# Side-chain changes in a minibinder against a Vibrio beta-barrel protein

A beta-strand edge poses a double chemical problem: a partner must satisfy its backbone hydrogen bonds while accommodating the nonpolar, polar and charged side chains around it. Here the site belonged to an outer membrane beta-barrel protein from Vibrio agarivorans, and the partner was a 64-residue minibinder. All structures were predicted, and every binding outcome was inferred from them without measurement.

Target sequence: MRKSLALALLLIPSLANASIRFEYGLSSFNGTDGASSITQQETEYSDGYSVGIGYELNRVVGFYLSKTGGNKFSFREGGSAHYLEHRNDVSTTFIGTDIGYTFGQEVTFKPYVALGYNRMKESLHITEVELDEVISASSVTAKESSFFYGVGARVAYKFVSIDVSLLQPAKSTSIWGSDDKTISKLAFGVRF

Starting binder: SNLEIEVTLTEPLEVAVSLDEDGNLTIKLPEGEEVVFKVEPGEEVEVKVTDEDGNSETKFYTVN

Structure prediction before any mutation:
Amino acid sequence: MRKSLALALLLIPSLANASIRFEYGLSSFNGTDGASSITQQETEYSDGYSVGIGYELNRVVGFYLSKTGGNKFSFREGGSAHYLEHRNDVSTTFIGTDIGYTFGQEVTFKPYVALGYNRMKESLHITEVELDEVISASSVTAKESSFFYGVGARVAYKFVSIDVSLLQPAKSTSIWGSDDKTISKLAFGVRF
Amino acid sequence: SNLEIEVTLTEPLEVAVSLDEDGNLTIKLPEGEEVVFKVEPGEEVEVKVTDEDGNSETKFYTVN
């Protein structure tokens, strides 16, 4: 009986602080990839998008489901009469928690650590062109799930928020050459 | 398995797939490019290769 009352009292304050957040923003994929050939380093992955839904349980614990994508690069290898064109793109889905401490009242600042799972999808498309004619095309798509961890901060005022985060998948696919693949996000949110 | 790989080709000719004891899974594409995946011990990797006629072959690779 006393434990049931204590549990109820613990839940009431948590529900009173709960909120839902919708996010949209920009993403960066920090890594260089390609097939086993050396990629051109003059263009990195282009900036992409981030979308997501967050749930702030209380001033400490939140949860989120988000997706980043649209991070791409391309290059050609060879000459004008005969070349390979490479196009690479990546998208990542995250499900996780952000644990931190919310400072402030009207304007809030929450530095946090993030933990969860991600599923990364990367695609490589190779087109061999000879005298303006496509003579061969191949594609490789790899999907991998792993833990992720990260850090970030969220500033909020009334129904709006701005979030920055740096997320590190525990495993990265080698299709894109590097073990060090980090995802940065800058997201604008609306919360209720 | 954690890692799923799908290769799609426009040539019926060869894709060479090899896995060494260090866990490097190499796929040699017809255009001459190589793609390398790192496979961890105990991880099973599914590789599906589909040609332009829609024929596909699936193989599983594991590092002990």

In the starting model, binder strand 1 and the following loop paired with the target backbone from A137 to K143, while strand 4 paired with target I175. Each round altered the parent sequence, meaning the best design up to that point.

## Round 1

N2D+T10D+E33Y+E34P gave about the same predicted binding as the parent sequence, which was kept. Binder Y33 removed an acid near target E77 and lay against target I38, T39, F75 and E77, but gave up the hydrogen bond to target H86. Binder E31 also lost contact with target I126 and S136, so gains and losses may have cancelled. Binder D10 preserved the bonds to target A137, while positions 2 and 34 remained peripheral.

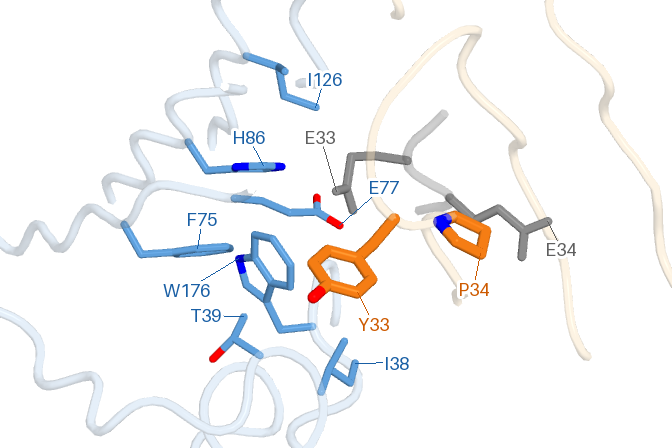
E33Y+E34P near target I38, F75, E77 and H86, with old side chains gray, new ones orange and target residues blue. The close-ups each come from a single predicted structure, whose polar contacts are dashed; the discussion ignores those that don't recur across predictions.

## Round 2

The L3D+T10Q variant was predicted to lose much of its affinity and was discarded. Binder L3 had rested against target E144, and T10 had hydrogen-bonded to target A137. The variant could not be placed reliably, leaving its contacts unknown. Repulsion between binder D3 and target E144 was one possible cause.

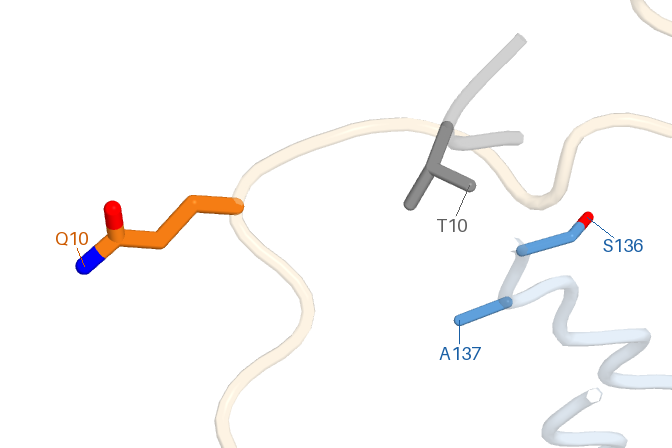
T10Q beside target S136 and A137, with the variant laid onto the earlier design's pose.

## Round 3

The complex bearing N2D+E11A+E34K was predicted to be tighter, and this variant became the parent sequence. Binder E34 had lacked a stable partner, whereas K34 met target S37 and formed a backbone hydrogen bond to it. Binder V36 added backbone pairing with target G177. Binder positions 2 and 11 only grazed the target before and after, suggesting that strand 4 was better seated, although no change was tested alone.

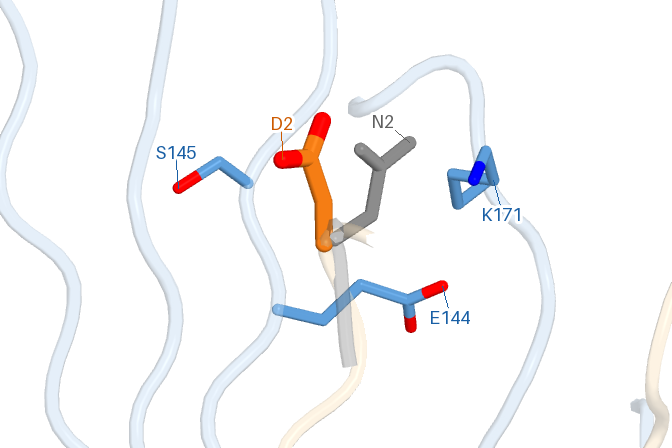
N2D near target E144, S145 and K171.

## Round 4

A11Q+L13V was a predicted improvement on the parent sequence and was carried forward. Binder A11 had only brushed target S136, while the longer, polar Q11 lay against it and hydrogen-bonded to the backbone of target I135. Shortening binder L13 removed a marginal contact with target S136. The glutamine's reach plausibly helped, but the two effects were not separated.

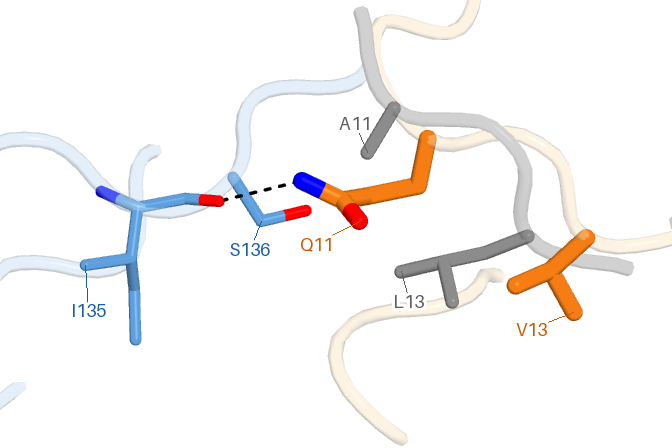
A11Q+L13V beside target I135 and S136.

## Round 5

The L9Q+Q11G+L29I+E31R variant was expected to bind far more weakly and was dropped. Binder E31 had hydrogen-bonded to target S136 and S138 and to the backbone of A137 and S138. R31 exchanged this network for a salt bridge with target E128, apparently a poor trade. Binder G11 lost the glutamine's contacts, I29 shifted from target S138 and V140 to I126, and binder Q9 gained a hydrogen bond to target S138.

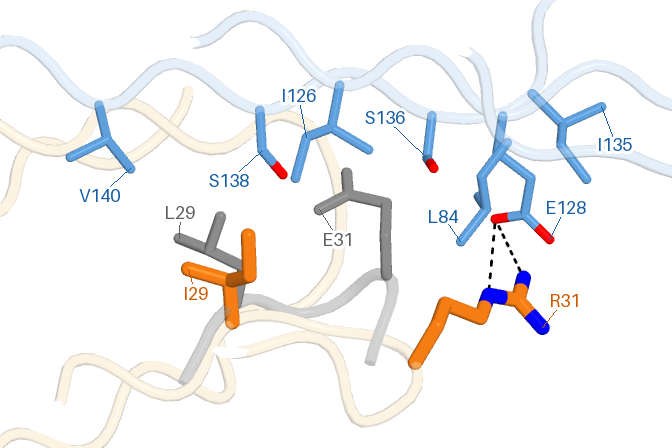
E31R+L29I among target I126, E128, S136, S138 and V140.

## Round 6

With L9I+E33R+V36Y+E43Q, the modelled complex was tighter, and the variant became the parent sequence. Binder E33 had placed a negative charge near target E77. R33 instead formed a salt bridge with it, hydrogen-bonded to target H86 and lay against target I38, I126 and W176.

Binder Q43 replaced another like-charge pairing, at target E144, with a hydrogen bond, while giving up a salt bridge to target K171. Binder Y36 kept backbone pairing with target I175 but not G177, and binder I9 remained marginal. Better charge matching was a likely explanation for the combined gain.

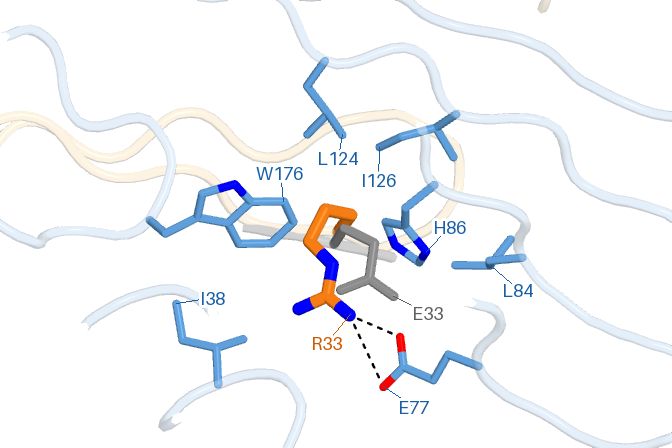
E33R among target I38, E77, H86, I126 and W176.

## Round 7

Q11E+R33D was a predicted regression from the parent sequence and was not kept. Binder D33 still hydrogen-bonded to target H86, but lost target I38 and W176 and faced E77 with a like charge instead of a salt bridge. Binder E11 retained contact with target S136, making the charge reversal the more probable cause.

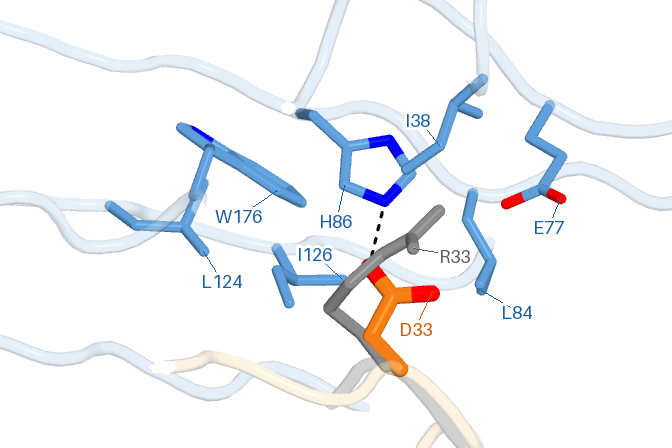
R33D among target I38, E77, H86, I126 and W176.

## Round 8

The I5L+T8S+L29W+Y36F variant was predicted to suffer a large loss of affinity and was set aside. In the parent sequence, binder L29 had touched target V140, with binder I5 at the fringe of that patch, while T8 and Y36 had paired with target S139 and I175. No dependable binding geometry emerged for the variant. The bulky tryptophan may have crowded the interface, but no contacts were available to confirm this.

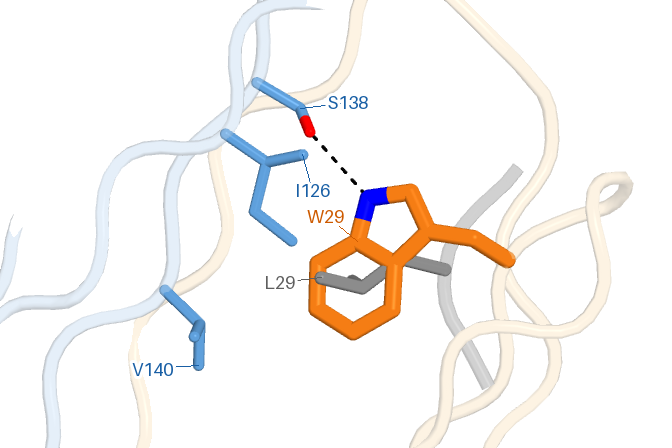
L29W near target I126, S138 and V140.

## Round 9

The complex bearing E6K+Q43E was computed to be looser, so the parent sequence stood. Binder K6 preserved backbone pairing with target T141. Binder E43 regained the salt bridge to target K171 but traded its hydrogen bond with target E144 for a like-charge pairing, which may have cost more. The side-chain hydrogen bond between binder T8 and target S139 also disappeared.

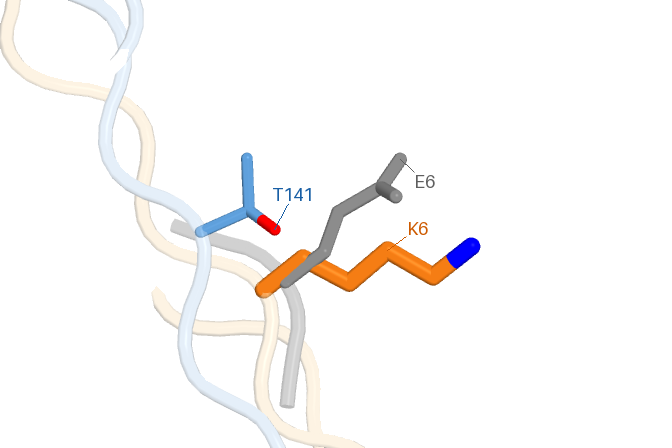
E6K beside target T141.

## Round 10

E6D+E31V+R33E marked a decline in predicted binding and was rejected. Binder V31 kept nonpolar contact with target L84 and I126, but its side chain could not hydrogen-bond to target S136 through S138. Binder E33 lost the salt bridge to target E77 and bonded instead to target S36 and the backbone of S37. Either loss could have contributed, while binder D6 still paired with target T141.

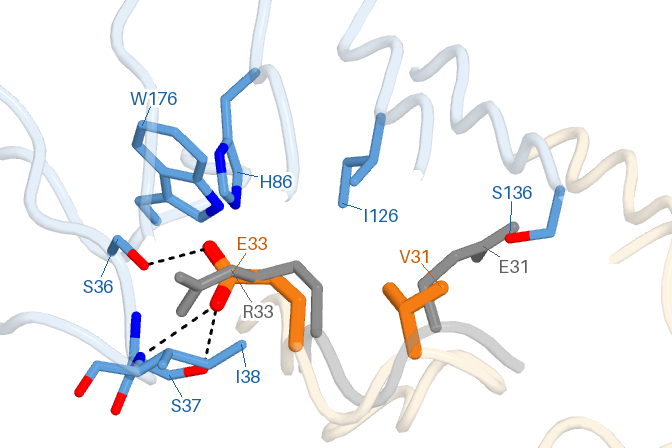
R33E+E31V near target S36, S37, I126, S136 and W176.

## Round 11

The R33E+F60K variant was expected to lose affinity and was not adopted. Binder E33 stayed against target I126 and W176, but replaced the salt bridge to target E77 with likely repulsion. New contacts from binder Y36 to target G177 and binder K38 to target S178 apparently did not compensate. Binder position 60 had no stable target contact in either form, although an effect on the fold could not be excluded.

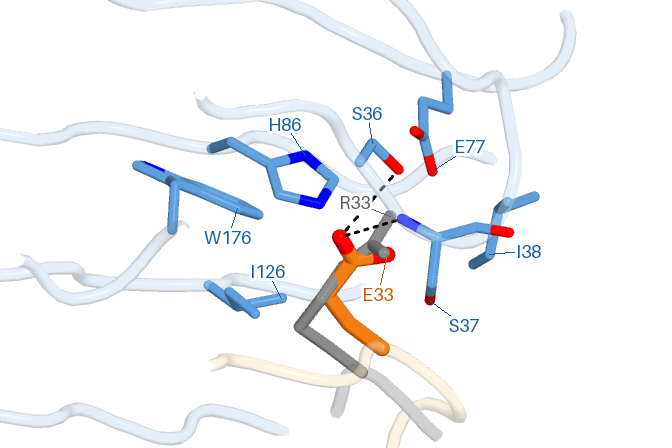
R33E among target E77, H86, I126 and W176.

## Round 12

With D2E+E4Q+E31M+Y36F, the predicted complex was far looser, and the parent sequence was retained. Binder M31 touched target L84 and E128 but made none of the glutamate's hydrogen bonds. Binder Q4 reduced the salt bridge with target R119 to a hydrogen bond. Contacts at binder positions 2 and 36 were unchanged, pointing to the polar losses as the likelier causes.

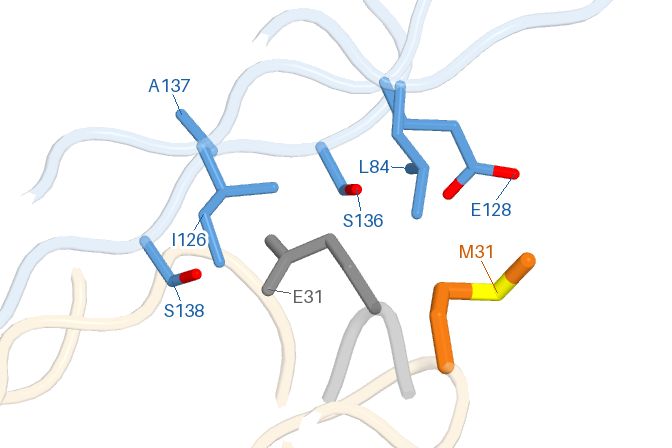
E31M among target L84, E128, S136, A137 and S138.

## Round 13

D2N+E31V+K34E was a large predicted regression and was discarded. Binder V31 again lost the hydrogen bonds to target S136 through S138, this time resting against target L84 and E128. Binder position 2 remained marginal, and neither K34 nor E34 had a stable partner. The contacts did not clearly explain why the decline exceeded that of round 10.

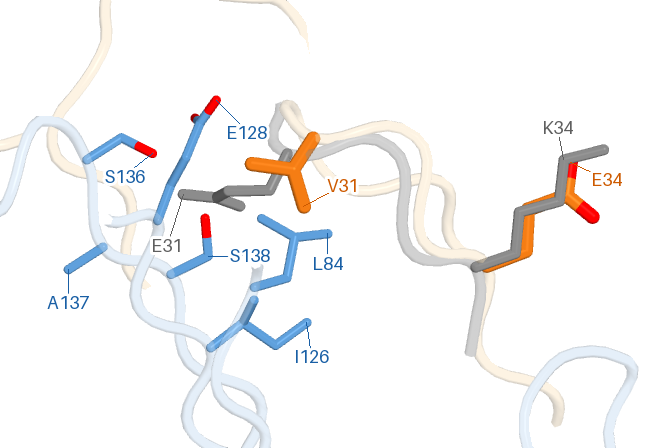
E31V+K34E with target L84, I126, E128, S136 and S138.

## Round 14

The L3H+V7L variant was predicted to lose affinity sharply and was dropped. Binder H3 stayed against target E144 and added a hydrogen bond, while binder L7 still met target V140. Farther along, however, binder T8 lost its side-chain bond to target S139, and binder E31 lost target S136. Strand 1 may have shifted, though the local contacts did not account for so large an effect.

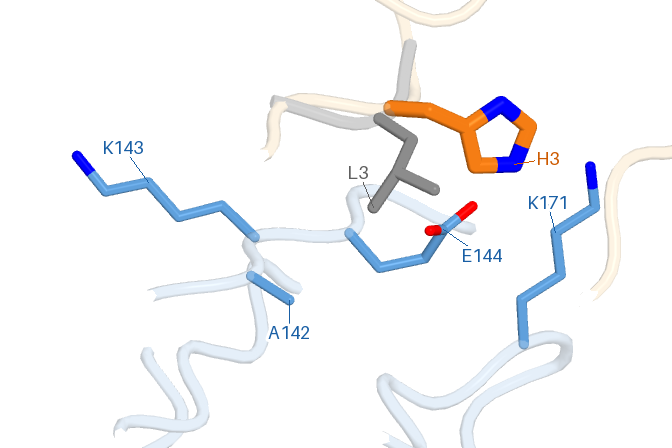
L3H near target A142, K143, E144 and K171.

## Round 15

The complex bearing T10K+E31R+Y36E was modelled as much looser, leaving the parent sequence in place. As in round 5, binder R31 exchanged the hydrogen-bond network for a salt bridge with target E128. Binder K10 kept backbone pairing with target A137 but lost the threonine's additional bond, and binder E36 no longer paired with target I175. These losses probably outweighed a new backbone bond between binder D2 and target S145.

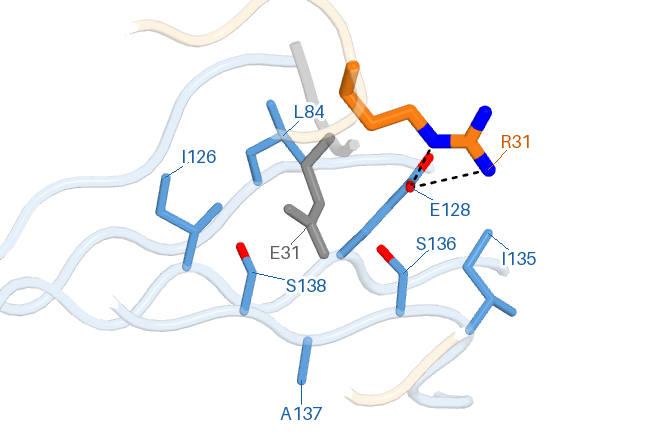
E31R among target L84, I126, E128, S136 and S138.

## Resulting design and target preferences

The best design came from round 6 and was predicted to bind far better than the start. Its net changes were N2D+L9I+E11Q+L13V+E33R+E34K+V36Y+E43Q, and its interface was modelled with confidence.

Final binder: SDLEIEVTITQPVEVAVSLDEDGNLTIKLPEGRKVYFKVEPGQEVEVKVTDEDGNSETKFYTVN

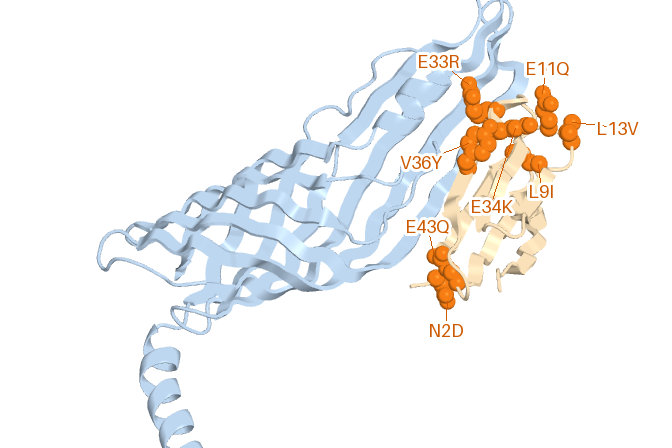
The whole final complex, with the target pale blue, the binder pale orange and side chains that differ from the start as orange spheres.

The predictions favored backbone pairing from binder positions 4, 6, 8 and 10 to target K143, T141, S139 and A137, and from binder position 36 to target I175. Nonpolar binder residues V7, L29, V35 and F37 covered the patch formed by target V140, A142 and I175.

Among polar side chains, they favored glutamate at binder position 31 to accept hydrogen bonds from target S136 through S138, and arginine at 33 to pair with target E77 while lying against I38, I126 and W176. Glutamine at binder positions 11 and 43 suited target S136 and E144, and binder E4 complemented target R119.

Because changes always came in groups, these preferences remained inferences. The predictions disfavored every variant that replaced binder E31 or L3, returned an acid to position 33 or 43, or altered V7 or L29. Overall, they favored preserving the strand pairing and the hydrogen bonds of binder E31 while keeping binder acids away from target E77 and E144.